Designing a minibinder for a Candidatus Kryptonia thioredoxin domain protein

The binder covers a surface made of a helical stretch near the target's C-terminus, the end of a strand and the loop that follows it. The target is a thioredoxin domain-containing protein from Candidatus Kryptonia, and the sequence shown may be one domain of it. All structures and changes in binding described here are computed, and none has been checked by experiment.

Target sequence: MKIQFLYFSDCPNHKKARENLLEAIEKARIKDYHIEEIEIKTEEEALKYKFPGSPTIRVNGVDVDPSYMDSGNYGMTCRIYKINGQFYGAPTVEMIKEALEDASFYEGIKEVGGCC

Starting binder: SSLLDRIYRILKINGVENAKEIAEAFEKIIEYSRNSKNKILQYMKVYLEKYGLADKADMVVASFPKVLDDILKEMNQ

In silico complex, binder last:
């Protein structure tokens, strides 16, 4: 399981997001994972990583926010999460945990043309 | 099942090779994520990309939103 943690250091909510990610991993009981932390330092990097704002967490390339839609709006900015009608500066433990559990389920789906 | 047949027909119309195996995977995605249409669509896309069908993934996934509305209504009754 590959986890990408993307952040812009001027947005302080990446600290909470990192805590929430580690708690979610523990609660989802994920044993085989790799976290790639990526600090976005330039607008060029924001475009390269399709970074919609800080913090962003992807699990196997899928954003942890189930409502996320890529609108092409990338930049070195602070991201807002809307969860049950409330606004947060970081994904919650529960949002991330659900994304990790989904990724675990989908990793078990057989590949087409795969042997064994 | 009628769900598997509906998925299979959409895949065949879009010219997807191995439509039977992909339809089985899509059925599992729909059943597991039956509470979120957006989540289903995202994982359908990721699955097709994993199988080297990235060039067709957007077209194939775009064929599902209306059918998913009907399927999810039936499943969540």
């Amino acid at each position: 399981m590959k986890i990408q943690f993307l952040y812009f250091s001027d947005c302080p909510n990446h600290k909470k997001a990192r805590e929430n990610l580690l708690e979610a991993i523990e609660k989802a009981r994920i044993k085989d994972y790799h976290i790639e932390e990526i600090e976005i330092k330039t607008e060029e990097e924001a475009l390269k990583y399709k970074f919609p704002g800080s913090p962003t967490i992807r699990v196997n390339g899928v954003d942890v926010d189930p409502s996320y839609m890529d609108s092409g709006n990338y930049g070195m900015t602070c991201r807002i999460y809307k969860i049950n009608g409330q606004f947060y500066g970081a994904p919650t433990v529960e949002m991330i945990k659900e994304a990790l559990e989904d990724a675990s389920f989908y990793e078990g789906i057989k590949e087409v043309g795969g042997c064994c | 099942s009628s769900l598997l047949d509906r998925i299979y027909r959409i895949l065949k119309i879009n010219g997807v090779e191995n439509a039977k195996e992909i339809a089985e995977a899509f059925e599992k995605i729909i059943e597991y994520s039956r509470n979120s249409k957006n989540k289903i669509l995202q994982y359908m896309k990721v699955y097709l990309e994993k199988y080297g069908l990235a060039d067709k993934a957007d077209m194939v996934v775009a064929s599902f939103p209306k059918v998913l509305d009907d399927i999810l209504k039936e499943m969540n009754q």

The 77-residue minibinder meets this surface with its second and third helices and the loop between them. Mutations always refer to the binder. Each variant is made from, and compared with, the best design so far, called the reference, which at first is the starting binder.

1. Binder Tyr32, in helix 2, rests against the target's Asp102, Phe105 and Tyr106. What does Y32D do? Result: The variant ranks worse, and the model cannot place it with confidence. Aspartate probably costs twice, removing a ring from two aromatic neighbours and bringing negative charge close to target Asp102.

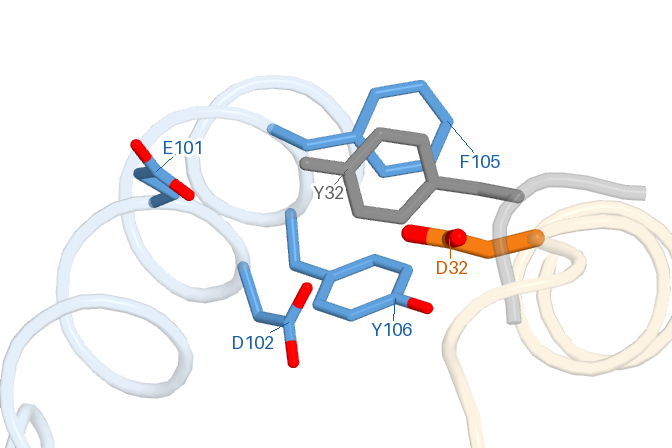
Y32D beside target Asp102, Phe105 and Tyr106, with the old side chain gray, the new one orange and target residues blue. Throughout, dashed lines are the polar contacts of just the one model drawn; the description keeps to bonds found in a majority of the models.

2. Binder Ile29, in helix 2, touches target Tyr106, while Tyr43, in helix 3, spans the target's Val62, Asp102 and Tyr106. How does I29F+Y43D fare? Result: It is less likely to bind, by the model, and has no reliable pose. An acid replacing a ring near target Asp102 is a plausible cause, but the bulkier Phe29 could also be responsible.

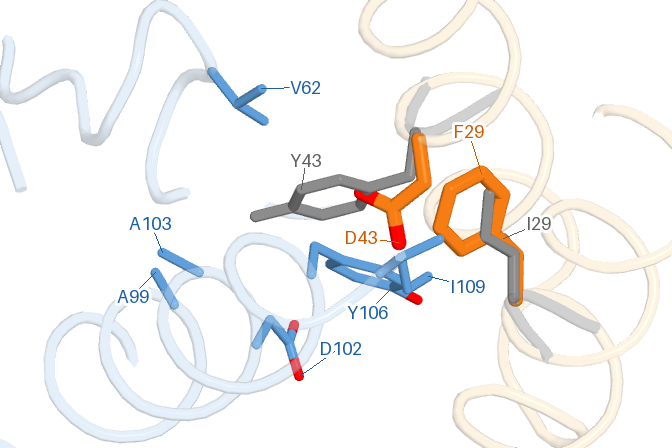
I29F+Y43D laid onto the earlier design's pose, near target Val62, Asp102, Tyr106 and Ile109.

3. Binder Asn38, in helix 3, only grazes Pro66 and Ser67 of the target loop. What follows from N38F? Result: The ranking hardly moves, and the reference stays. Phe38 reaches target Met69, but binder Tyr51 loses its hydrogen bond to the backbone of target Lys110. The gain and loss may cancel.

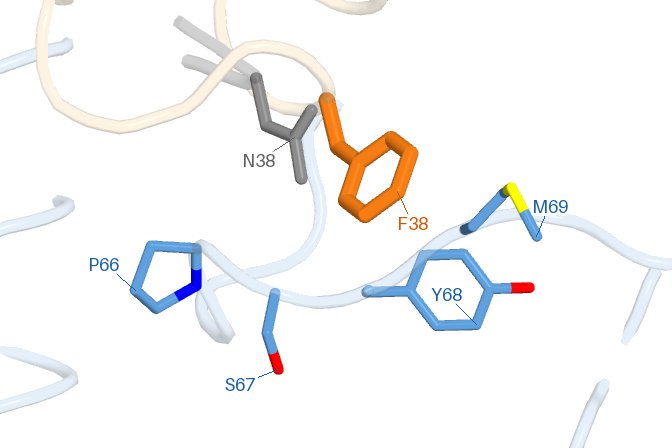
N38F beside the target loop from Pro66 to Met69.

4. Binder Ser33, in the connecting loop, hydrogen-bonds to target Tyr106. Does S33N change anything? Result: Predicted binding weakens, and the pose becomes uncertain. Asparagine can also form hydrogen bonds, but its polar amide may fit poorly here. No dependable contacts are available to test that idea.

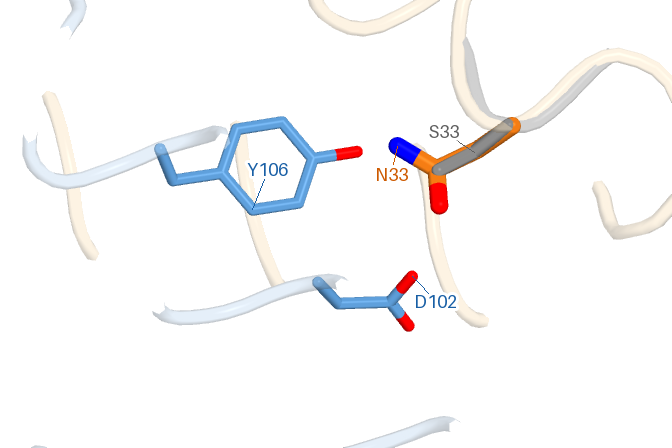
S33N laid onto the earlier design's pose, with target Asp102 and Tyr106.

5. Binder Tyr32 lies against target Asp102, Phe105 and Tyr106, and Gln42, in helix 3, against target Val62. What comes of Y32I+Q42M? Result: The pair ranks about level with the reference and is not kept. Ile32 retains both aromatic partners but leaves Asp102, while Met42 adds target Pro66. Binder Asn38 gains a hydrogen bond to that proline's backbone, and Tyr51 loses its own to target Lys110. Nonpolar side chains seem tolerated, at least together.

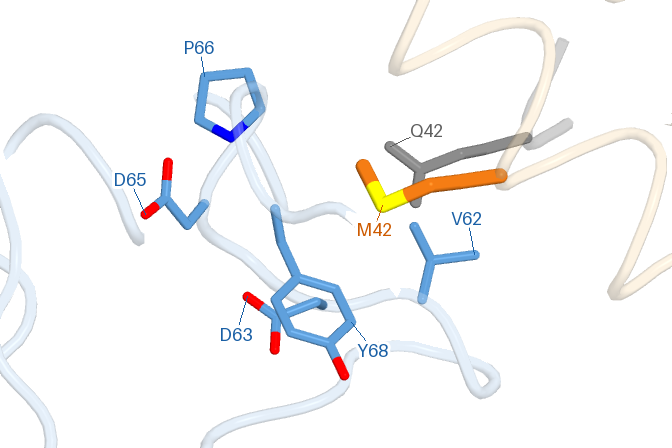
Q42M with target Val62, Asp63, Pro66 and Tyr68.

6. Binder Tyr32 still touches those three target residues, and Lys50, in helix 3, touches target Glu111. Where does Y32H+K50E land? Result: It ranks better and becomes the reference. His32 hydrogen-bonds to target Asp102 while staying against both rings, and Glu50 forms a salt bridge with target Lys110. These pairings may outweigh two losses, binder Val46's contact with target Val62 and Tyr51's backbone hydrogen bond. This variant cannot tell us which mutation matters more.

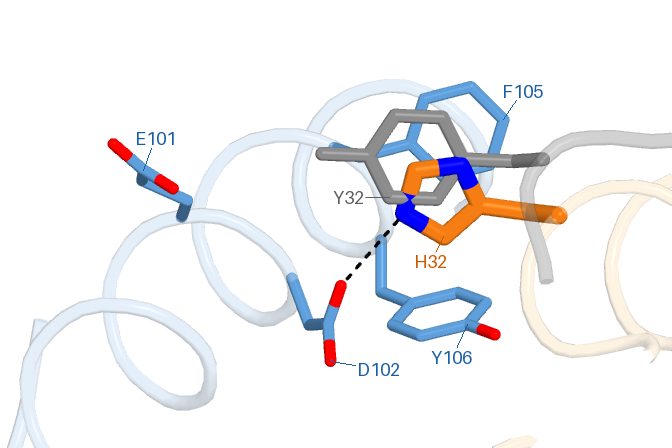
Y32H with target Asp102, Phe105 and Tyr106.

7. Binder Glu31, in helix 2, has no lasting target contact, whereas Tyr43 now sits on target Val62 and Tyr106. What is the effect of E31K+Y43K? Result: The model finds binding far less likely and settles on no trustworthy pose. Losing the ring between two largely nonpolar partners is the likelier cause, although the charge reversal at binder position 31 is not tested separately.

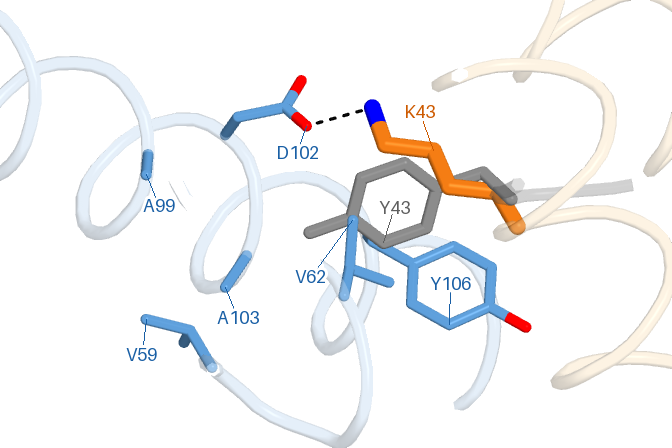
Y43K among target Val59, Val62, Ala103 and Tyr106.

8. Binder His32 hydrogen-bonds to target Asp102 and touches Phe105 and Tyr106. What happens with H32R? Result: Predicted binding is essentially unchanged, so histidine stays. Arg32 makes a salt bridge with Asp102 and keeps both aromatic contacts, while binder Tyr43 and Val46 regain target Asp102 and Val62, respectively. These additions bring no evident benefit, perhaps because ordering a flexible arginine has a cost.

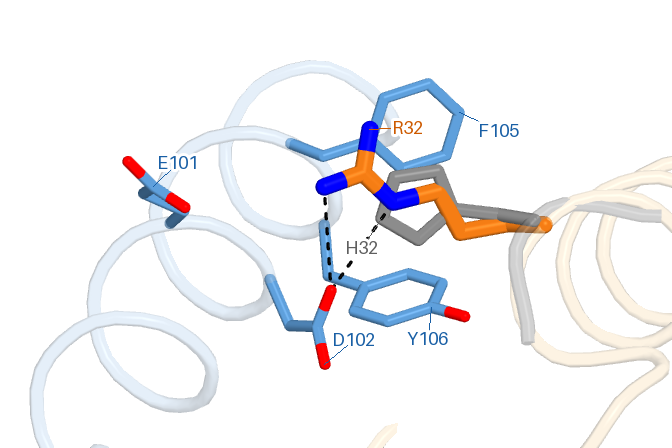
H32R with target Asp102, Phe105 and Tyr106.

9. Binder Lys39, in helix 3, touches target Pro66 and forms a salt bridge with target Asp102. How does K39R compare? Result: The variant is predicted to bind more tightly and takes over as the reference. Arg39 keeps both partners, touches target Ala99 and hydrogen-bonds to the backbone of target Asp63 and Val64. Its guanidinium group offers more hydrogen-bond donors than lysine's amine, which probably lets it engage loop and helix at once.

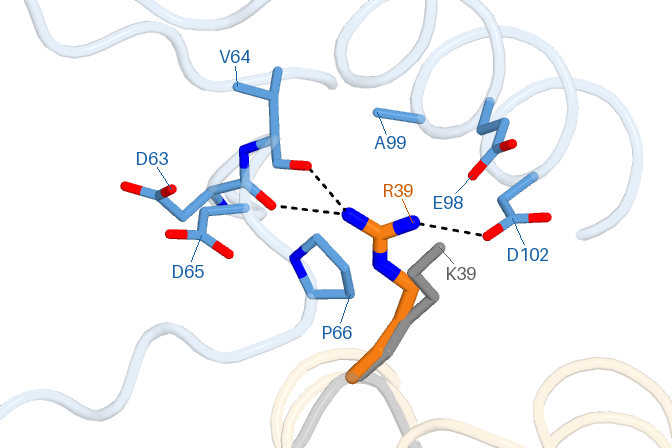
K39R with target Asp63, Val64, Pro66, Ala99 and Asp102.

10. Binder His32 keeps its hydrogen bond to target Asp102 and its contacts with Phe105 and Tyr106. What does the reversion H32Y do? Result: It ranks much the same, and the reference holds. Tyr32 touches Asp102 and Phe105, while binder Ser33 loses its hydrogen bond to target Tyr106. The tie suggests that K50E may account for much of the gain in variant 6, though the background now includes Arg39.

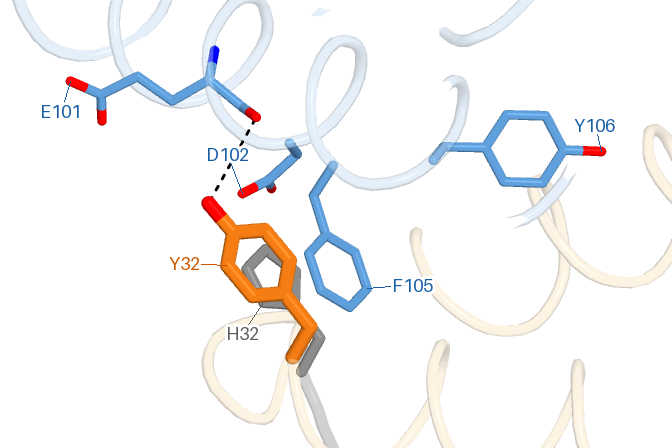
H32Y with target Asp102, Phe105 and Tyr106.

11. Binder Asn35, in the loop, has no consistent partner. Gln42 touches target Val62 and now hydrogen-bonds to the backbone of target Asp63 and Tyr68. How does N35D+Q42R perform? Result: It ranks far worse, with no credible pose. Arginine may be too large for this spot, or Asp35 may disturb the binder loop or repel target acids. Lost hydrogen bonds alone are a doubtful explanation, since methionine was tolerated at 42 earlier.

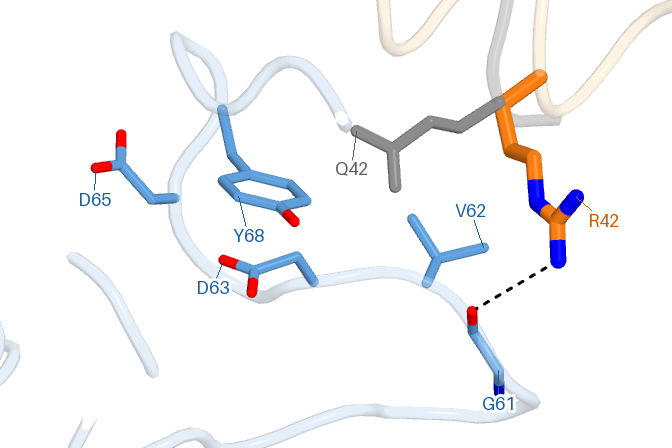
Q42R with target Val62, Asp63, Asp65 and Tyr68.

12. Binder Ile29 leans on target Tyr106. What does I29Q bring? Result: By the model, binding is less likely. Gln29 only brushes target Phe105, Tyr106 and Ile109, and binder His32 and Ser33 both lose Tyr106. New contacts from binder Arg39, Tyr43 and Val46 do not make up for it. A polar amide seems a poor substitute for isoleucine on this hydrophobic patch.

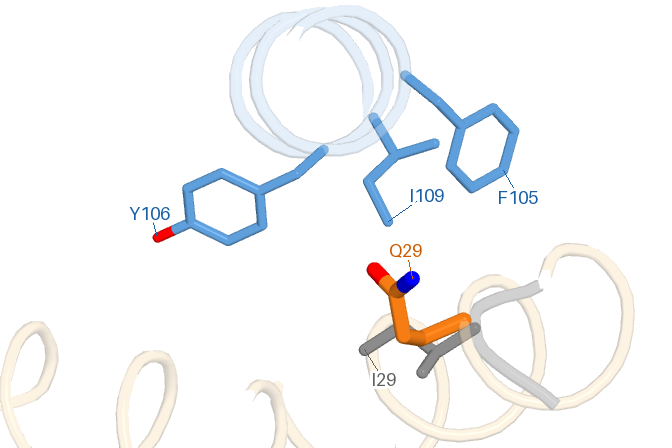
I29Q facing target Phe105, Tyr106 and Ile109.

13. Binder His32 engages target Asp102, Phe105 and Tyr106. In this reference, Asn38 hydrogen-bonds to the backbone of target Ser67 and touches Tyr68 and Met69. What about H32E+N38E? Result: The variant is predicted to bind far more weakly, and its placement is unreliable. Both mutations add negative charge against an acidic surface, with Glu32 probably closest to target Asp102.

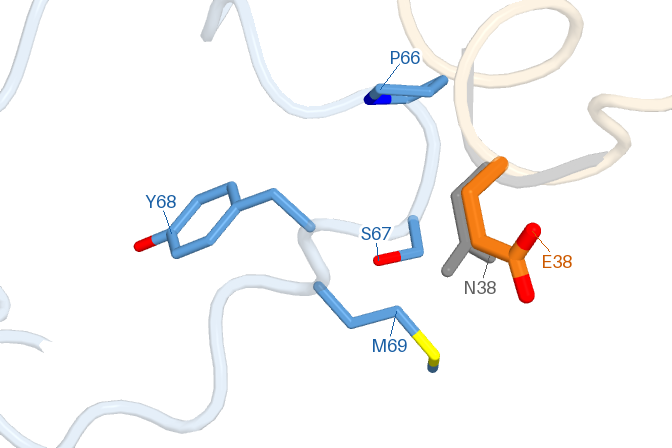
N38E, from H32E+N38E, beside target Pro66 to Met69.

14. With binder Asn38 contacting target Ser67, Tyr68 and Met69, what does N38E do alone? Result: It ranks worse, though by less than the pair. Glu38 keeps only Met69. Phenylalanine had that same lone contact without penalty in an earlier reference, so the charge is the likelier problem. The comparison also suggests that H32E adds harm of its own.

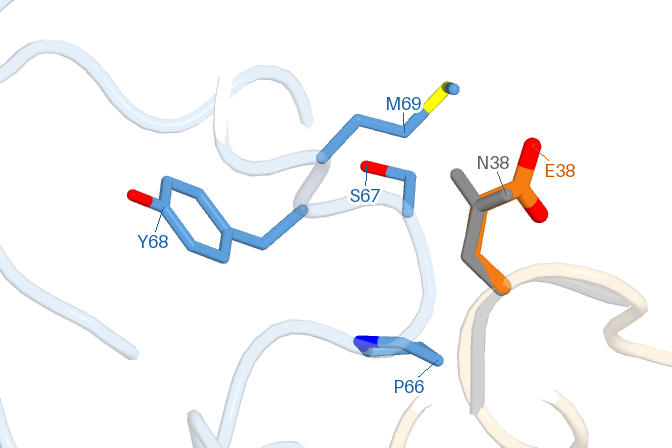
N38E alone, beside target Pro66 to Met69.

15. Binder Tyr47, in helix 3, contacts target Ile109. Does Y47F make a difference? Result: The model sees about the same likelihood of binding, and tyrosine remains. Phe47 keeps Ile109 and adds target Lys110, so the hydroxyl appears dispensable.

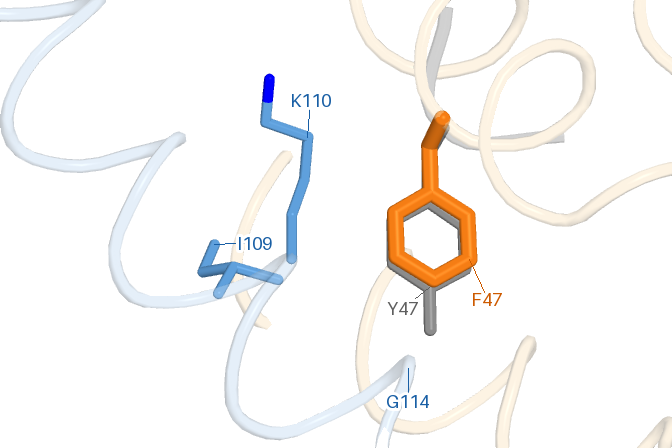
Y47F with target Ile109 and Lys110.

16. Binder Glu24, in helix 2, makes no persistent contact with the target. What is the outcome of E24T? Result: The ranking is practically unchanged, as is the reference. Thr24 finds no regular partner either, consistent with a position outside the interface.

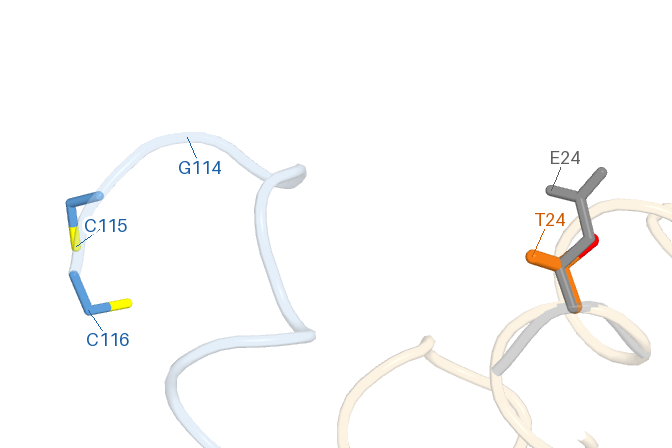
E24T with target Gly114, Cys115 and Cys116.

17. Binder Ser33 still hydrogen-bonds to target Tyr106. How does S33M turn out? Result: It is predicted to bind far more tightly and is the new reference. Met33 gives up the hydrogen bond and lies against target Asp102. Binder Lys28 gains target Phe105, Arg39 adds packing on Asp102, and Tyr43 hydrogen-bonds to the backbone of target Ala103. Meanwhile binder His32 leaves target Tyr106, and Tyr47 leaves target Ile109. A flexible nonpolar chain may seat the binder better than serine or asparagine can, though the contacts do not fully explain so large a gain.

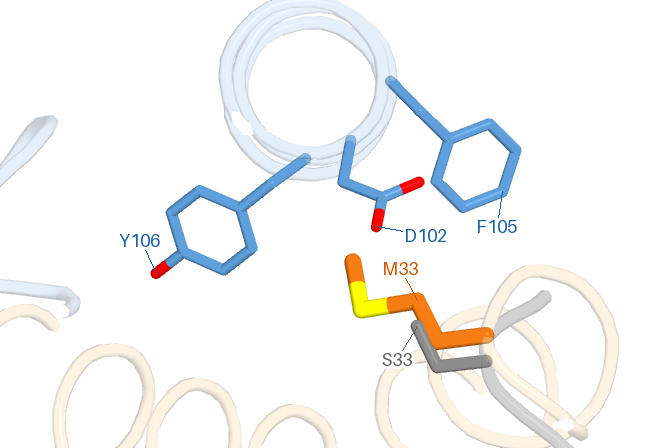
S33M with target Asp102, Phe105 and Tyr106.

18. Binder Arg39 hydrogen-bonds to the backbone of target Val64, touches Pro66 and Ala99, and pairs with Asp102. Binder Glu50 hydrogen-bonds to target Tyr106 and pairs with Lys110. What does R39K+E50A do? Result: It ranks worse. Lys39 keeps Pro66 and the salt bridge but loses Val64 and Ala99, Ala50 scarcely reaches its partners, and binder Gln42 loses its hydrogen bond to target Tyr68. Variant 9 points to a cost from R39K, but the share due to E50A is unknown.

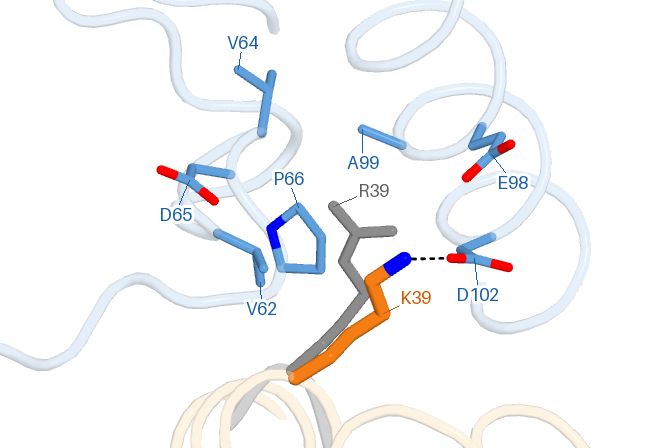
R39K with target Val64, Pro66, Ala99 and Asp102.

19. Binder Ser36, in the loop, just skims target Pro66, while Asn38 hydrogen-bonds to the Ser67 backbone and lies along target Ser67, Tyr68 and Met69. Where does S36F+N38Q rank? Result: It is about even with the reference and is not carried forward. Phe36 contacts target Pro66 and Glu98, and Gln38 keeps the three neighbours without the hydrogen bond. Added packing may simply offset that loss.

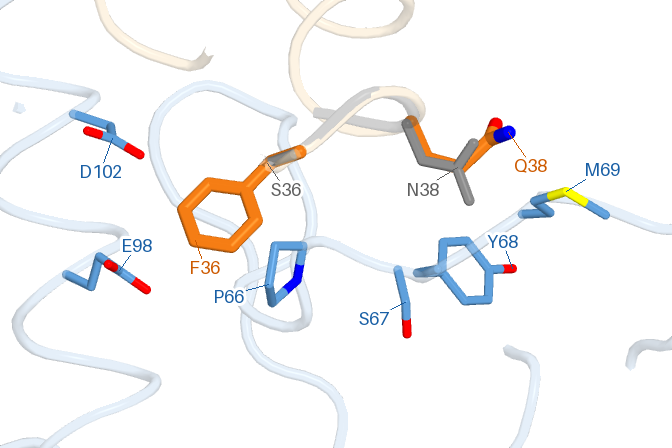
S36F+N38Q with target Pro66, Ser67, Tyr68, Met69 and Glu98.

The best design overall is variant 17, which carries Y32H+S33M+K39R+K50E. It ranks far better than the starting binder, and its interface is predicted with confidence.

Final binder: SSLLDRIYRILKINGVENAKEIAEAFEKIIEHMRNSKNRILQYMKVYLEEYGLADKADMVVASFPKVLDDILKEMNQ

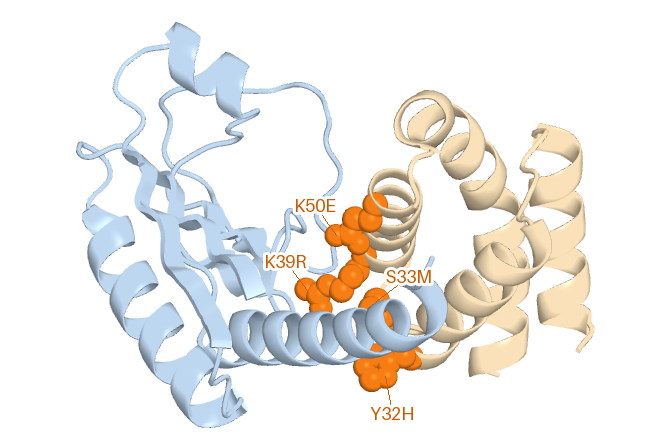
The final complex, with the target pale blue, the binder pale orange and side chains that differ from the start as orange spheres.

So what does this target want? The predictions most clearly favor methionine at binder position 33, against target Asp102, and arginine at 39, linking Asp102 to the backbone of the target loop. They also support glutamate at 50, opposite target Lys110, although that mutation is never tested alone.

Around target Phe105 and Tyr106, the predictions favor keeping hydrophobic Ile29 and the ring of Tyr43, whose replacements appear only in pairs. Binder position 32 accepts histidine, tyrosine or arginine, and position 47 accepts tyrosine or phenylalanine. Along the target loop, uncharged side chains at binder positions 38 and 42 fare best, with Asn38 and Gln42 hydrogen-bonding to its backbone.

The predictions disfavor acids at binder positions 32 and 38, glutamine at 29 and asparagine at 33. Charged residues at 43 and arginine at 42 are also suspect, on the weaker evidence of paired mutations. Charge seems to help only where it has both room and a suitable partner, and an extra contact does not by itself improve predicted binding.